# Edits to a minibinder directed at a halobacterial polyketide cyclase/dehydrase

Target, a Halobacteria polyketide cyclase/dehydrase (possibly a single domain): MPKTFGWLVGTREPVAGAVGVGVGRYRRRPPPSTVPNRCGVTLTGLERVGGGMQTVTVSRRVDAPPEQVRAAMDDLEAFMLAAGFTEVTVEGEAMHLENQVGLATVTLDLRLVEREADLAYEQADGFFETMDTEYRVEPVDGGSEITATTDFELDVALVGQVLDATVIKRQRRHELESQFDWLEDRFA

Starting 65-residue minibinder: MKKKLTDKEIIEKLKEKLKETYAELAKLTKENKGKDPEELDEETFQKMFLYYAQMAKLAKKLRKQ

Predicted structure:
């Protein structure tokens, strides 16, 4: 997880240095107006400040030629399961994903799209307002470098009330890193 | 005979589910109060995200009603 580049692409400069966006929150919210930590919208300063758009970028070197890495990624069911979903169903260009946590079941429907990336998909139905993810595989000395970029829009009213967007970005980063761990293990 | 839910009953059912999910997320947040979000253990932040995701889908359904 500490190896991610989630702060480098498509967003403002990370104001939180190496520890994420927490520092930027301090700089923008002088006083809390109500009891902190009780969905204090004014405390978080996040309710409408950053908009809804977030970007996470991660990269990983894998010791295999690009063609082999792309072939592994084409095993879409295995690749998406590696992100941590509990069920994955692939039918043509559609992917249906499920997660179950306690009594909660969350679904996400994705559609594969053709882009200049090696693999790309967007949310057809799910919990983001919008989401798009692209993977690129490039040759490097002795192997490949895989880069994943995910752009997503959050419901800013809901985020400001219940959860810091940093946690959501961390989860997205974790999912992408887990896919890369799977690729590394495959070619180790 | 199958009883069809009215629009008001559908909305109230969705609000009840949202409230239940919010309560679970609030409990996790309280249990981890004061922790740096970057230092949450893997299981904890995955649960927080999934409860958020469920709430977000429920909120989208409510907007369509």
């Amino acid at each position: 997880m500490p190896k991610t580049f989630g702060w480098l692409v498509g967003t403002r400069e990370p104001v939180a240095g190496a520890v994420g966006v927490g520092v930027g929150r301090y700089r923008r919210r002088p006083p809390p107006s109500t009891v902190p930590n009780r969905c204090g919208v004014t405390l978080t300063g996040l309710e409408r400040v950053g908009g809804g758009m977030q970007t996470v970028t991660v990269s990983r070197r894998v010791d295999a030629p690009p063609e082999q890495v792309r072939a592994a990624m084409d095993d879409l069911e295995a690749f998406m399961l590696a992100a941590g979903f509990t069920e994955v169903t692939v039918e043509g260009e559609a992917m249906h994903l499920e997660n179950q946590v306690g009594l909660a079941t969350v679904t996400l429907d994705l559609r594969l799209v053709e882009r200049e990336a090696d693999l790309a998909y967007e949310q057809a139905d799910g919990f983001f307002e919008t989401m798009d993810t692209e993977y690129r595989v490039e040759p490097v000395d002795g192997g490949s470098e895989i880069t994943a970029t995910t752009d997503f829009e959050l419901d800013v009213a809901l985020v400001g009330q219940v959860l810091d967007a940093t946690v959501i970005k961390r989860q997205r980063r974790h999912e992408l890193e887990s896919q890369f761990d799977w690729l590394e293990d495959r070619f180790a | 005979m199958k009883k069809k839910l009215t629009d008001k009953e559908i909305i109230e059912k969705l609000k009840e589910k949202l409230k239940e999910t919010y309560a679970e997320l609030a409990k996790l947040t309280k249990e981890n109060k004061g922790k740096d979000p970057e230092e949450l253990d893997e299981e904890t932040f995955q649960k927080m995200f999934l409860y958020y995701a469920q709430m977000a889908k429920l909120a989208k359904k409510l907007r369509k009603q």

The target site combined a hydrophobic surface (Val101, Val106, Phe127, Leu158, Val162, Val167) with polar neighbors, including Asp125, Glu129, Asp155, Arg170 and Gln171. The binder met it mainly through helix 2, aided by helix 1 and the connecting loop.

All structures and effects reported here were computed, and none was measured. In each round, a script edited the best design so far, called the reference.

## Round 1: Ala53 to Arg

Relative to the reference, Ala53 to Arg seemed to disfavor complex formation in the model. Ala53, in helix 2, had rested against target Val106 and Phe127, whereas the variant could not be placed reliably. A charge probably suited this hydrophobic spot poorly, and the edit was discarded.

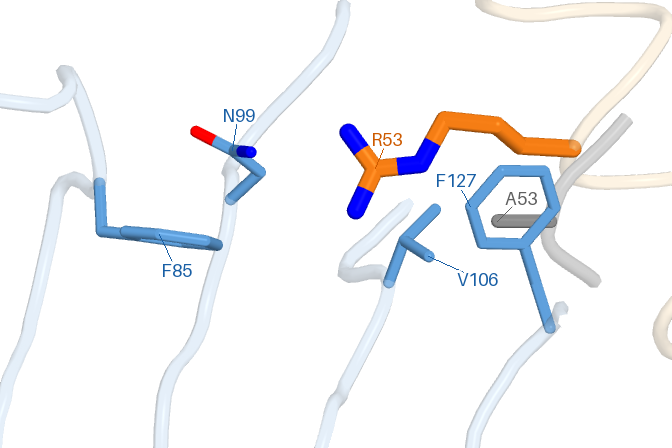
Ala53 to Arg near target Val106 and Phe127, with the old side chain gray, the new one orange and target residues blue. Dashes in these pictures mark polar contacts in a single prediction; the description keeps to bonds found in a majority of the models.

## Round 2: Ala53 to Trp

The Ala53 to Trp variant was predicted to bind about as well as the reference. Tryptophan still touched target Val106 and Phe127, but the binder shifted, its Ala56 and Lys57 left Phe127, and Lys57 lost a hydrogen bond to target Thr107. Bulk was apparently tolerated without net benefit, so alanine stayed.

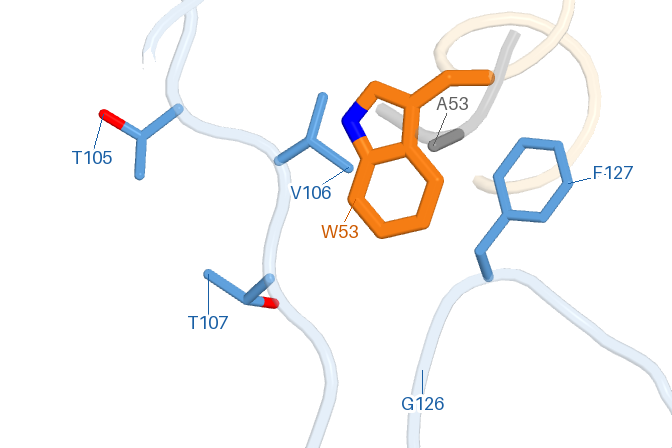
Ala53 to Trp beside target Val106, Thr107 and Phe127.

## Round 3: Lys47 to Trp

The modeled complex suggested that Lys47 to Trp did not appreciably change binding. This helix 2 residue exchanged target Val101 for target Arg12 and Pro14. In the shifted pose, binder Pro37 reached target Asp164 and binder Tyr52 hydrogen-bonded to the target Asp155 backbone. These additions brought no clear advantage, and the reference stood.

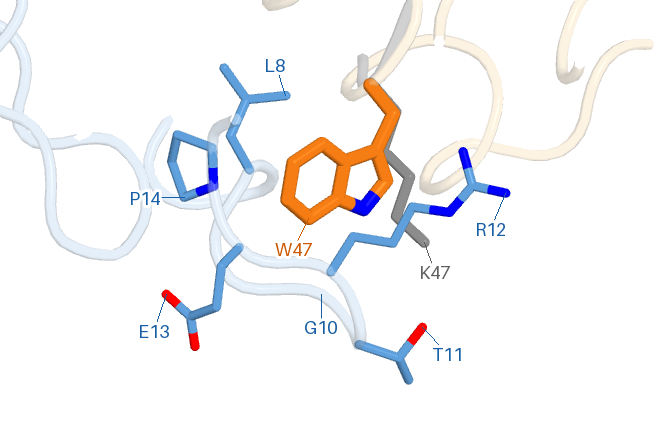
Lys47 to Trp near target Arg12 and Pro14, with the earlier binder superimposed on the new pose.

## Round 4: Ile11 to Val

With Ile11 changed to Val, predicted binding rose. Neither side chain at this helix 1 position made lasting contact with the target, although binder Leu50 newly touched target Val106. Any effect was presumably indirect, and the contacts did not establish its cause. The variant became the reference.

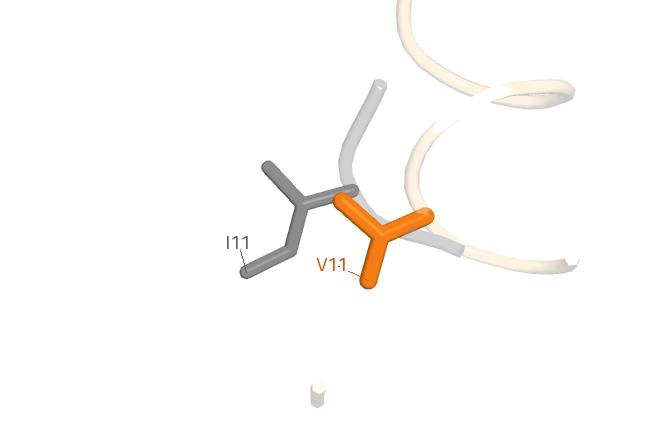
Ile11 to Val, with no target residue near enough to draw.

## Round 5: Phe45 to His

Phe45 to His appeared to favor the predicted complex. Phenylalanine, early in helix 2, had lain against target Arg170, Gln171 and His174. Histidine lay against Val167, Arg170 and Gln171, and hydrogen-bonded to Gln171. Binder Glu42 and Gln46 gave up hydrogen bonds to target His174 for a salt bridge to Arg170 and a hydrogen bond to Gln171, respectively.

A ring able to both pack and hydrogen-bond plausibly suited this partly polar target helix. His45 was carried forward.

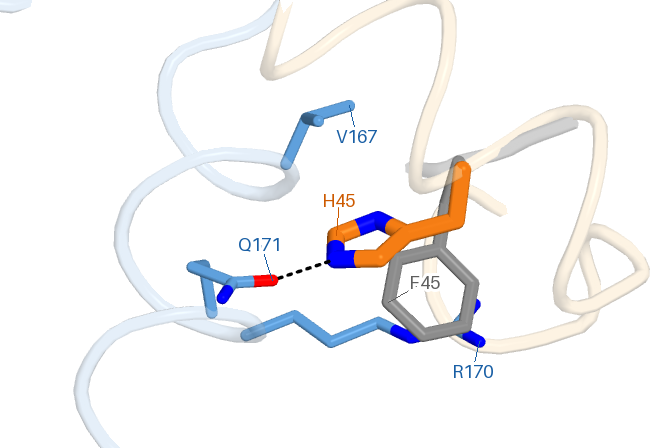
Phe45 to His beside target Val167, Arg170 and Gln171, with the earlier binder overlaid on the new pose.

## Round 6: Lys57 to Glu

Against the reference, the Lys57 to Glu variant was predicted to be the weaker binder. Glutamate preserved this helix 2 position's hydrogen bonds to target Thr107 but lost its packing on Gly126 and Phe127, and the pose moved. A shorter, negative side chain may have been unwelcome near target Asp125. Lysine was retained.

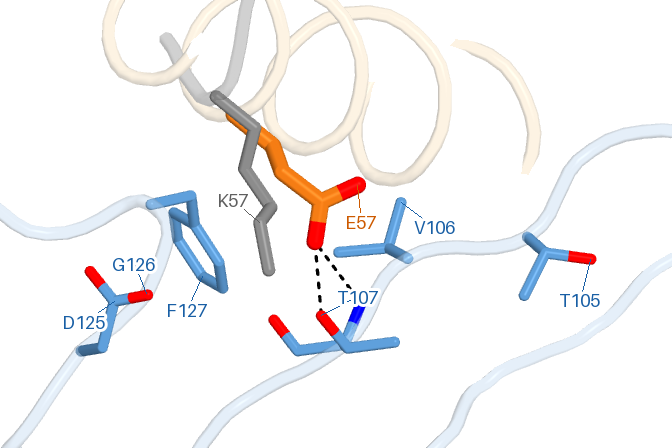
Lys57 to Glu near target Thr107, Asp125, Gly126 and Phe127.

## Round 7: Tyr22 to Phe and Ala53 to Glu

Modeling suggested that Tyr22 to Phe with Ala53 to Glu greatly loosened binding. Tyr22, in helix 1, had touched target Val162, and Ala53 had touched Val106 and Phe127; the variant yielded no trustworthy arrangement. A charge at position 53 was again a plausible cause, but the two edits were not separated. Both were dropped.

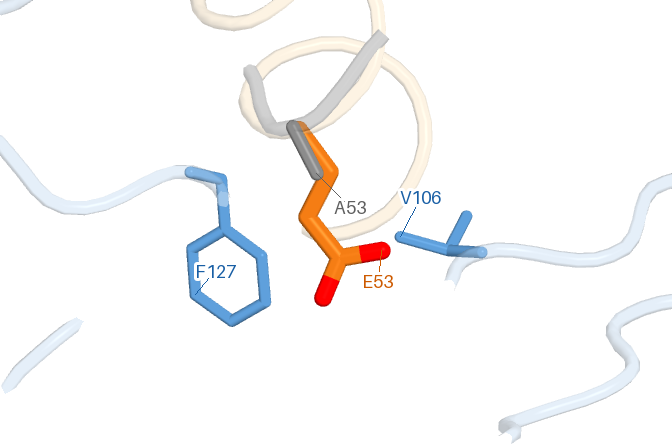
Ala53 to Glu beside target Val106 and Phe127.

## Round 8: Gln46 to Gly

When Gln46 was changed to Gly, binding held roughly steady in the model. The hydrogen bond from this helix 2 position to target Gln171 disappeared, with nothing in its place. That bond apparently contributed little, and the reference was unchanged.

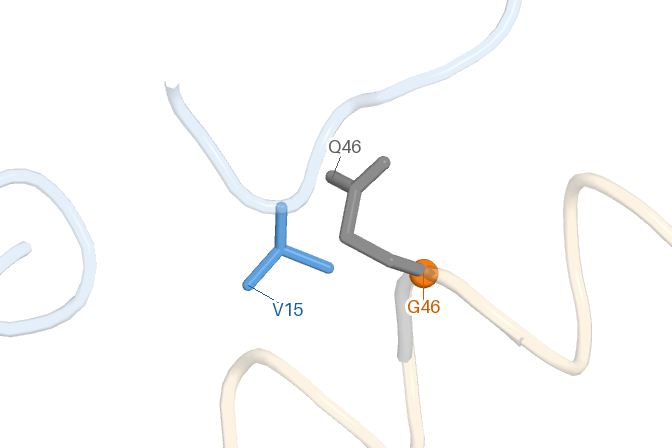
Gln46 to Gly near target Val15, with the earlier binder superimposed on the new pose.

## Round 9: Ala56 to Leu

Ala56 to Leu seemed to strongly disfavor complex formation in the prediction. Both residues touched target Phe127 from helix 2, but binder Pro37, Met48 and Tyr52 lost contact with target Asp164, Leu163 and Leu154, respectively. The branched, nonpolar side chain may have disturbed neighboring packing while offering nothing to nearby target Asp155. The edit was not kept.

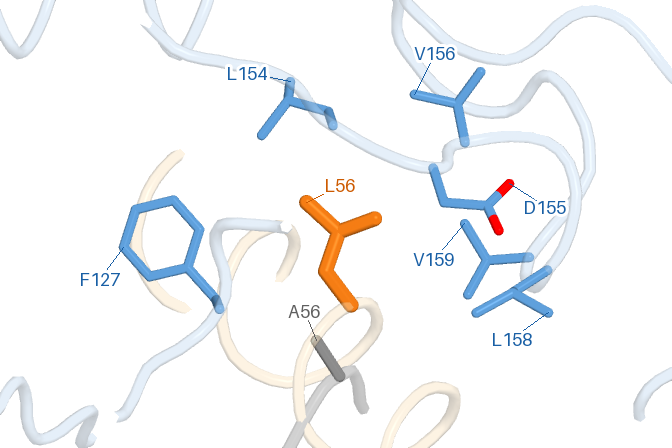
Ala56 to Leu among target Phe127, Leu154, Asp155 and Leu158.

## Round 10: Pro37 to Ala

The Pro37 to Ala variant was probably as good a binder as the reference, according to the model. This loop position lost target Asp164 but kept Thr166, Val167 and its backbone hydrogen bond to Arg170. Since that bond needed no particular side chain, the proline ring seemed dispensable. The reference nevertheless stood.

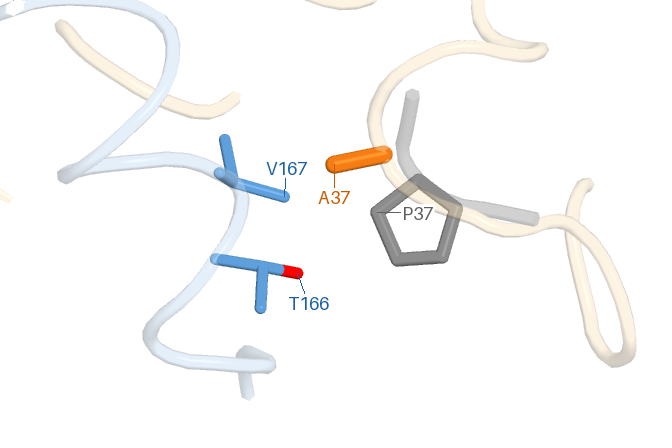
Pro37 to Ala beside target Thr166 and Val167, with the earlier binder overlaid on the new pose.

## Round 11: Phe49 to Val and Leu50 to Met

The modeled complex indicated that Phe49 to Val with Leu50 to Met tightened binding. In helix 2, position 49 kept target Gln171 but lost Phe127, while position 50 kept Val101 and Ala104 but lost Val106. Smaller valine and flexible methionine may have eased the fit, although the lost contacts did not explain the gain and neither edit was tested alone. Both entered the reference.

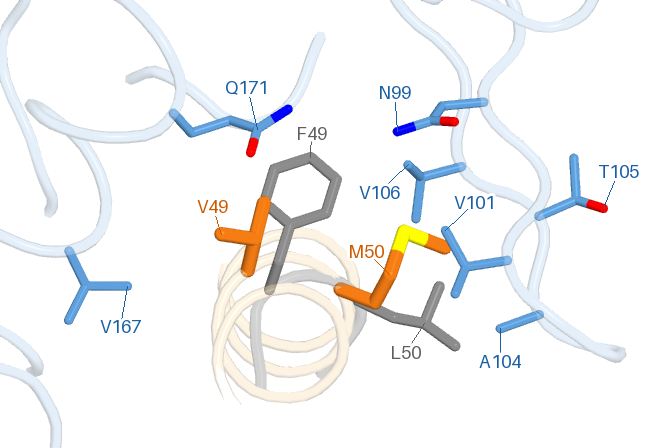
Phe49 to Val and Leu50 to Met near target Val101, Ala104, Val106 and Gln171.

## Round 12: Leu40 to Ile

After Leu40 was changed to Ile, computed binding stayed about level. This loop residue bonded to target Arg170 through its backbone in both designs, which probably explained the tolerance. Binder Val49 gained target Ile168, while two small loop contacts with target Asp164 and Thr166 lapsed. Leucine remained.

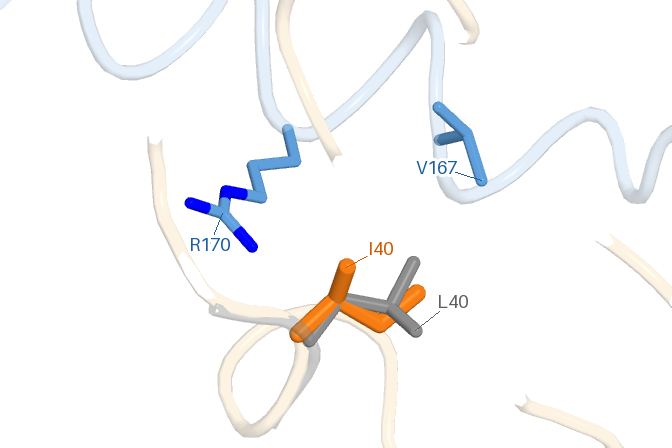
Leu40 to Ile near target Val167 and Arg170.

## Round 13: Glu42 to Pro and Tyr52 to Leu

Together, Glu42 to Pro and Tyr52 to Leu appeared to weigh heavily against the modeled complex. Proline, early in helix 2, only grazed target Arg170, where glutamate had formed a salt bridge. Leucine still found hydrophobic partners, but lost tyrosine's contacts with target Leu154 and Leu163 and its hydrogen bond to the Asp155 backbone. The binder shifted, and its Thr29 left target Val162.

Either edit could have been responsible, since each removed a polar link. Neither was kept.

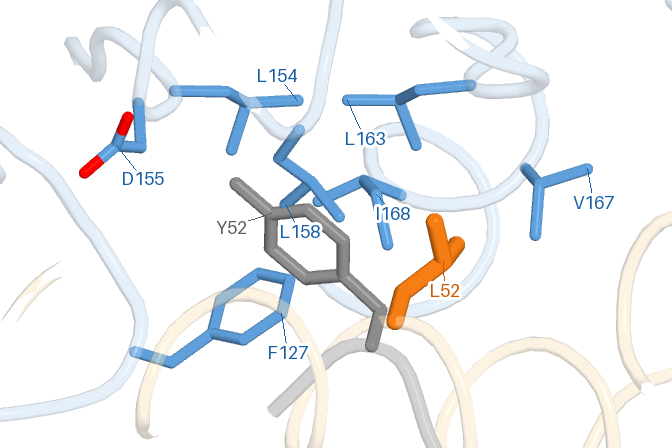
Tyr52 to Leu among target Phe127, Leu154, Asp155, Leu158, Leu163 and Ile168.

## Round 14: Ala53 to Ser

The Ala53 to Ser variant was expected to bind about as well as the reference. Serine kept alanine's contacts with target Val106 and Phe127. Taken with the earlier variants, this suggested that the position was more sensitive to charge than to size or mild polarity. Alanine was retained.

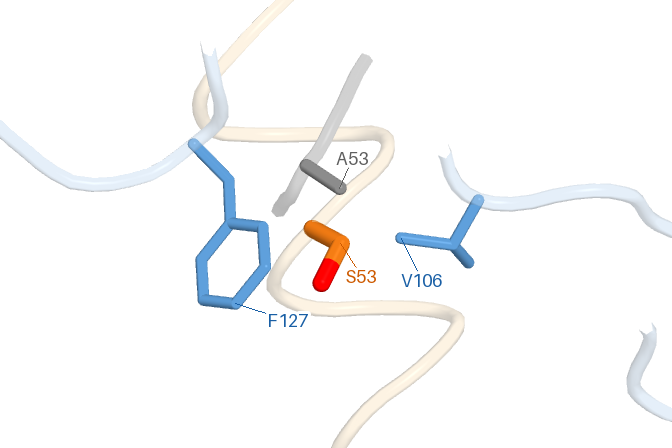
Ala53 to Ser against target Val106 and Phe127.

## Round 15: Leu25 to Trp

The model suggested that Leu25 to Trp loosened binding. Leucine, in helix 1, had touched target Val162 and Leu163, whereas tryptophan reached only Val162. The pose changed, and Val162 lost both its contact with binder Tyr22 and its backbone hydrogen bond with binder Thr29. The large ring probably pushed helix 1 off this target loop, and the edit was discarded.

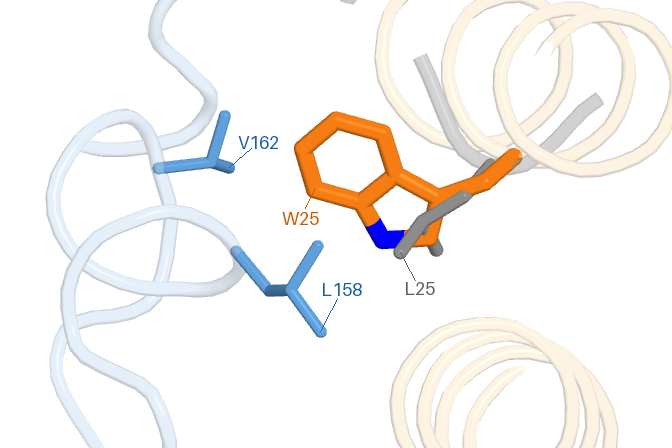
Leu25 to Trp near target Leu158 and Val162, with the earlier binder superimposed on the new pose.

## Round 16: His45 to Phe

On returning His45 to Phe, predicted binding dropped sharply. Phenylalanine touched the same target residues, Val167, Arg170 and Gln171, but could not hydrogen-bond to Gln171, and the binder moved. This agreed with round 5 in pointing to the value of a polar ring. Histidine stayed.

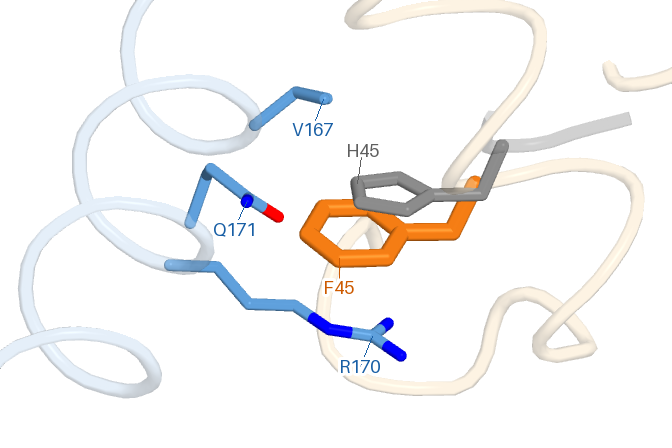
His45 to Phe beside target Val167, Arg170 and Gln171.

## Round 17: Ala56 to Arg

Relative to the reference, Ala56 to Arg seemed to favor complex formation in the model. Arginine kept the contact with target Phe127, added hydrogen bonds to the backbone of Gly126, Phe127 and Phe128, and formed salt bridges with Glu129 and Asp155. As the pose adjusted, binder His45 moved its hydrogen bond from target Gln171 to the Val167 backbone, and binder Val49 traded Gln171 for Val101.

Unlike leucine, arginine could reach past the aromatic ring to acidic groups and backbone oxygens, which probably accounted for their opposite effects. The edit was adopted.

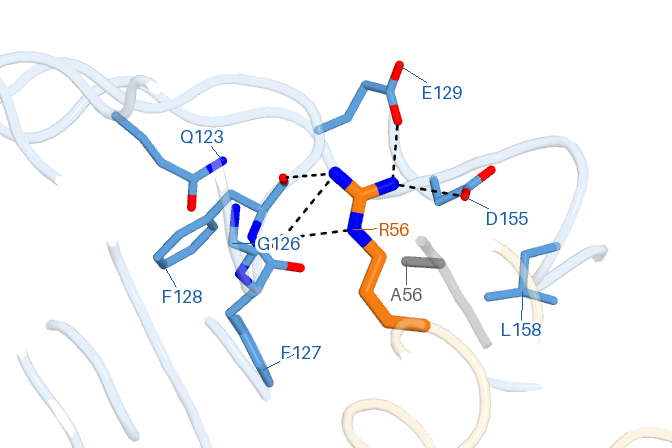
Ala56 to Arg among target Gly126, Phe127, Phe128, Glu129 and Asp155.

## The resulting design

The best design overall came from round 17: MKKKLTDKEIVEKLKEKLKETYAELAKLTKENKGKDPEELDEETHQKMVMYYAQMRKLAKKLRKQ

It carried Ile11 to Val, Phe45 to His, Phe49 to Val, Leu50 to Met and Ala56 to Arg. Its interface was modeled with confidence, and its predicted binding far exceeded that of the starting design.

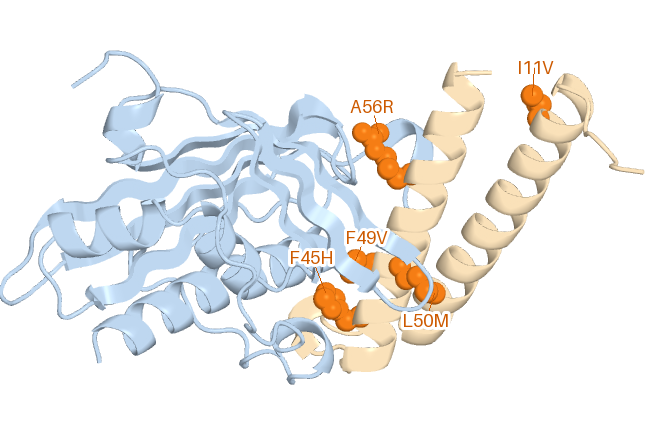
The whole final complex, with the target pale blue, the binder pale orange and side chains differing from the start as orange spheres.

## What the predictions favored at this target

The predictions favored a hydrophobic center with polar attachments on either side. In the center, binder Met48, Val49, Met50, Tyr52, Ala53 and Met55 covered the target surface around Val101, Phe127, Leu158 and Leu163, with Tyr52 also bonding to the Asp155 backbone. Position 53 accepted uncharged residues, small or large, and leucine suited position 25 against target Val162.

On one side, the acidic patch of target Asp125, Glu129 and Asp155 favored long, positive side chains, notably Arg56, with Lys57, Lys60 and Arg63 alongside. On the other, the target helix bearing Arg170 and Gln171 favored a hydrogen-bonding ring at position 45, accompanied by Glu42 and the binder's loop backbone. The edits tried at positions 37, 40, 46 and 47 mattered little.

The predictions argued against a charge at position 53, leucine at 56, glutamate at 57, tryptophan at 25, phenylalanine at 45, and replacing Glu42 and Tyr52 together with proline and leucine.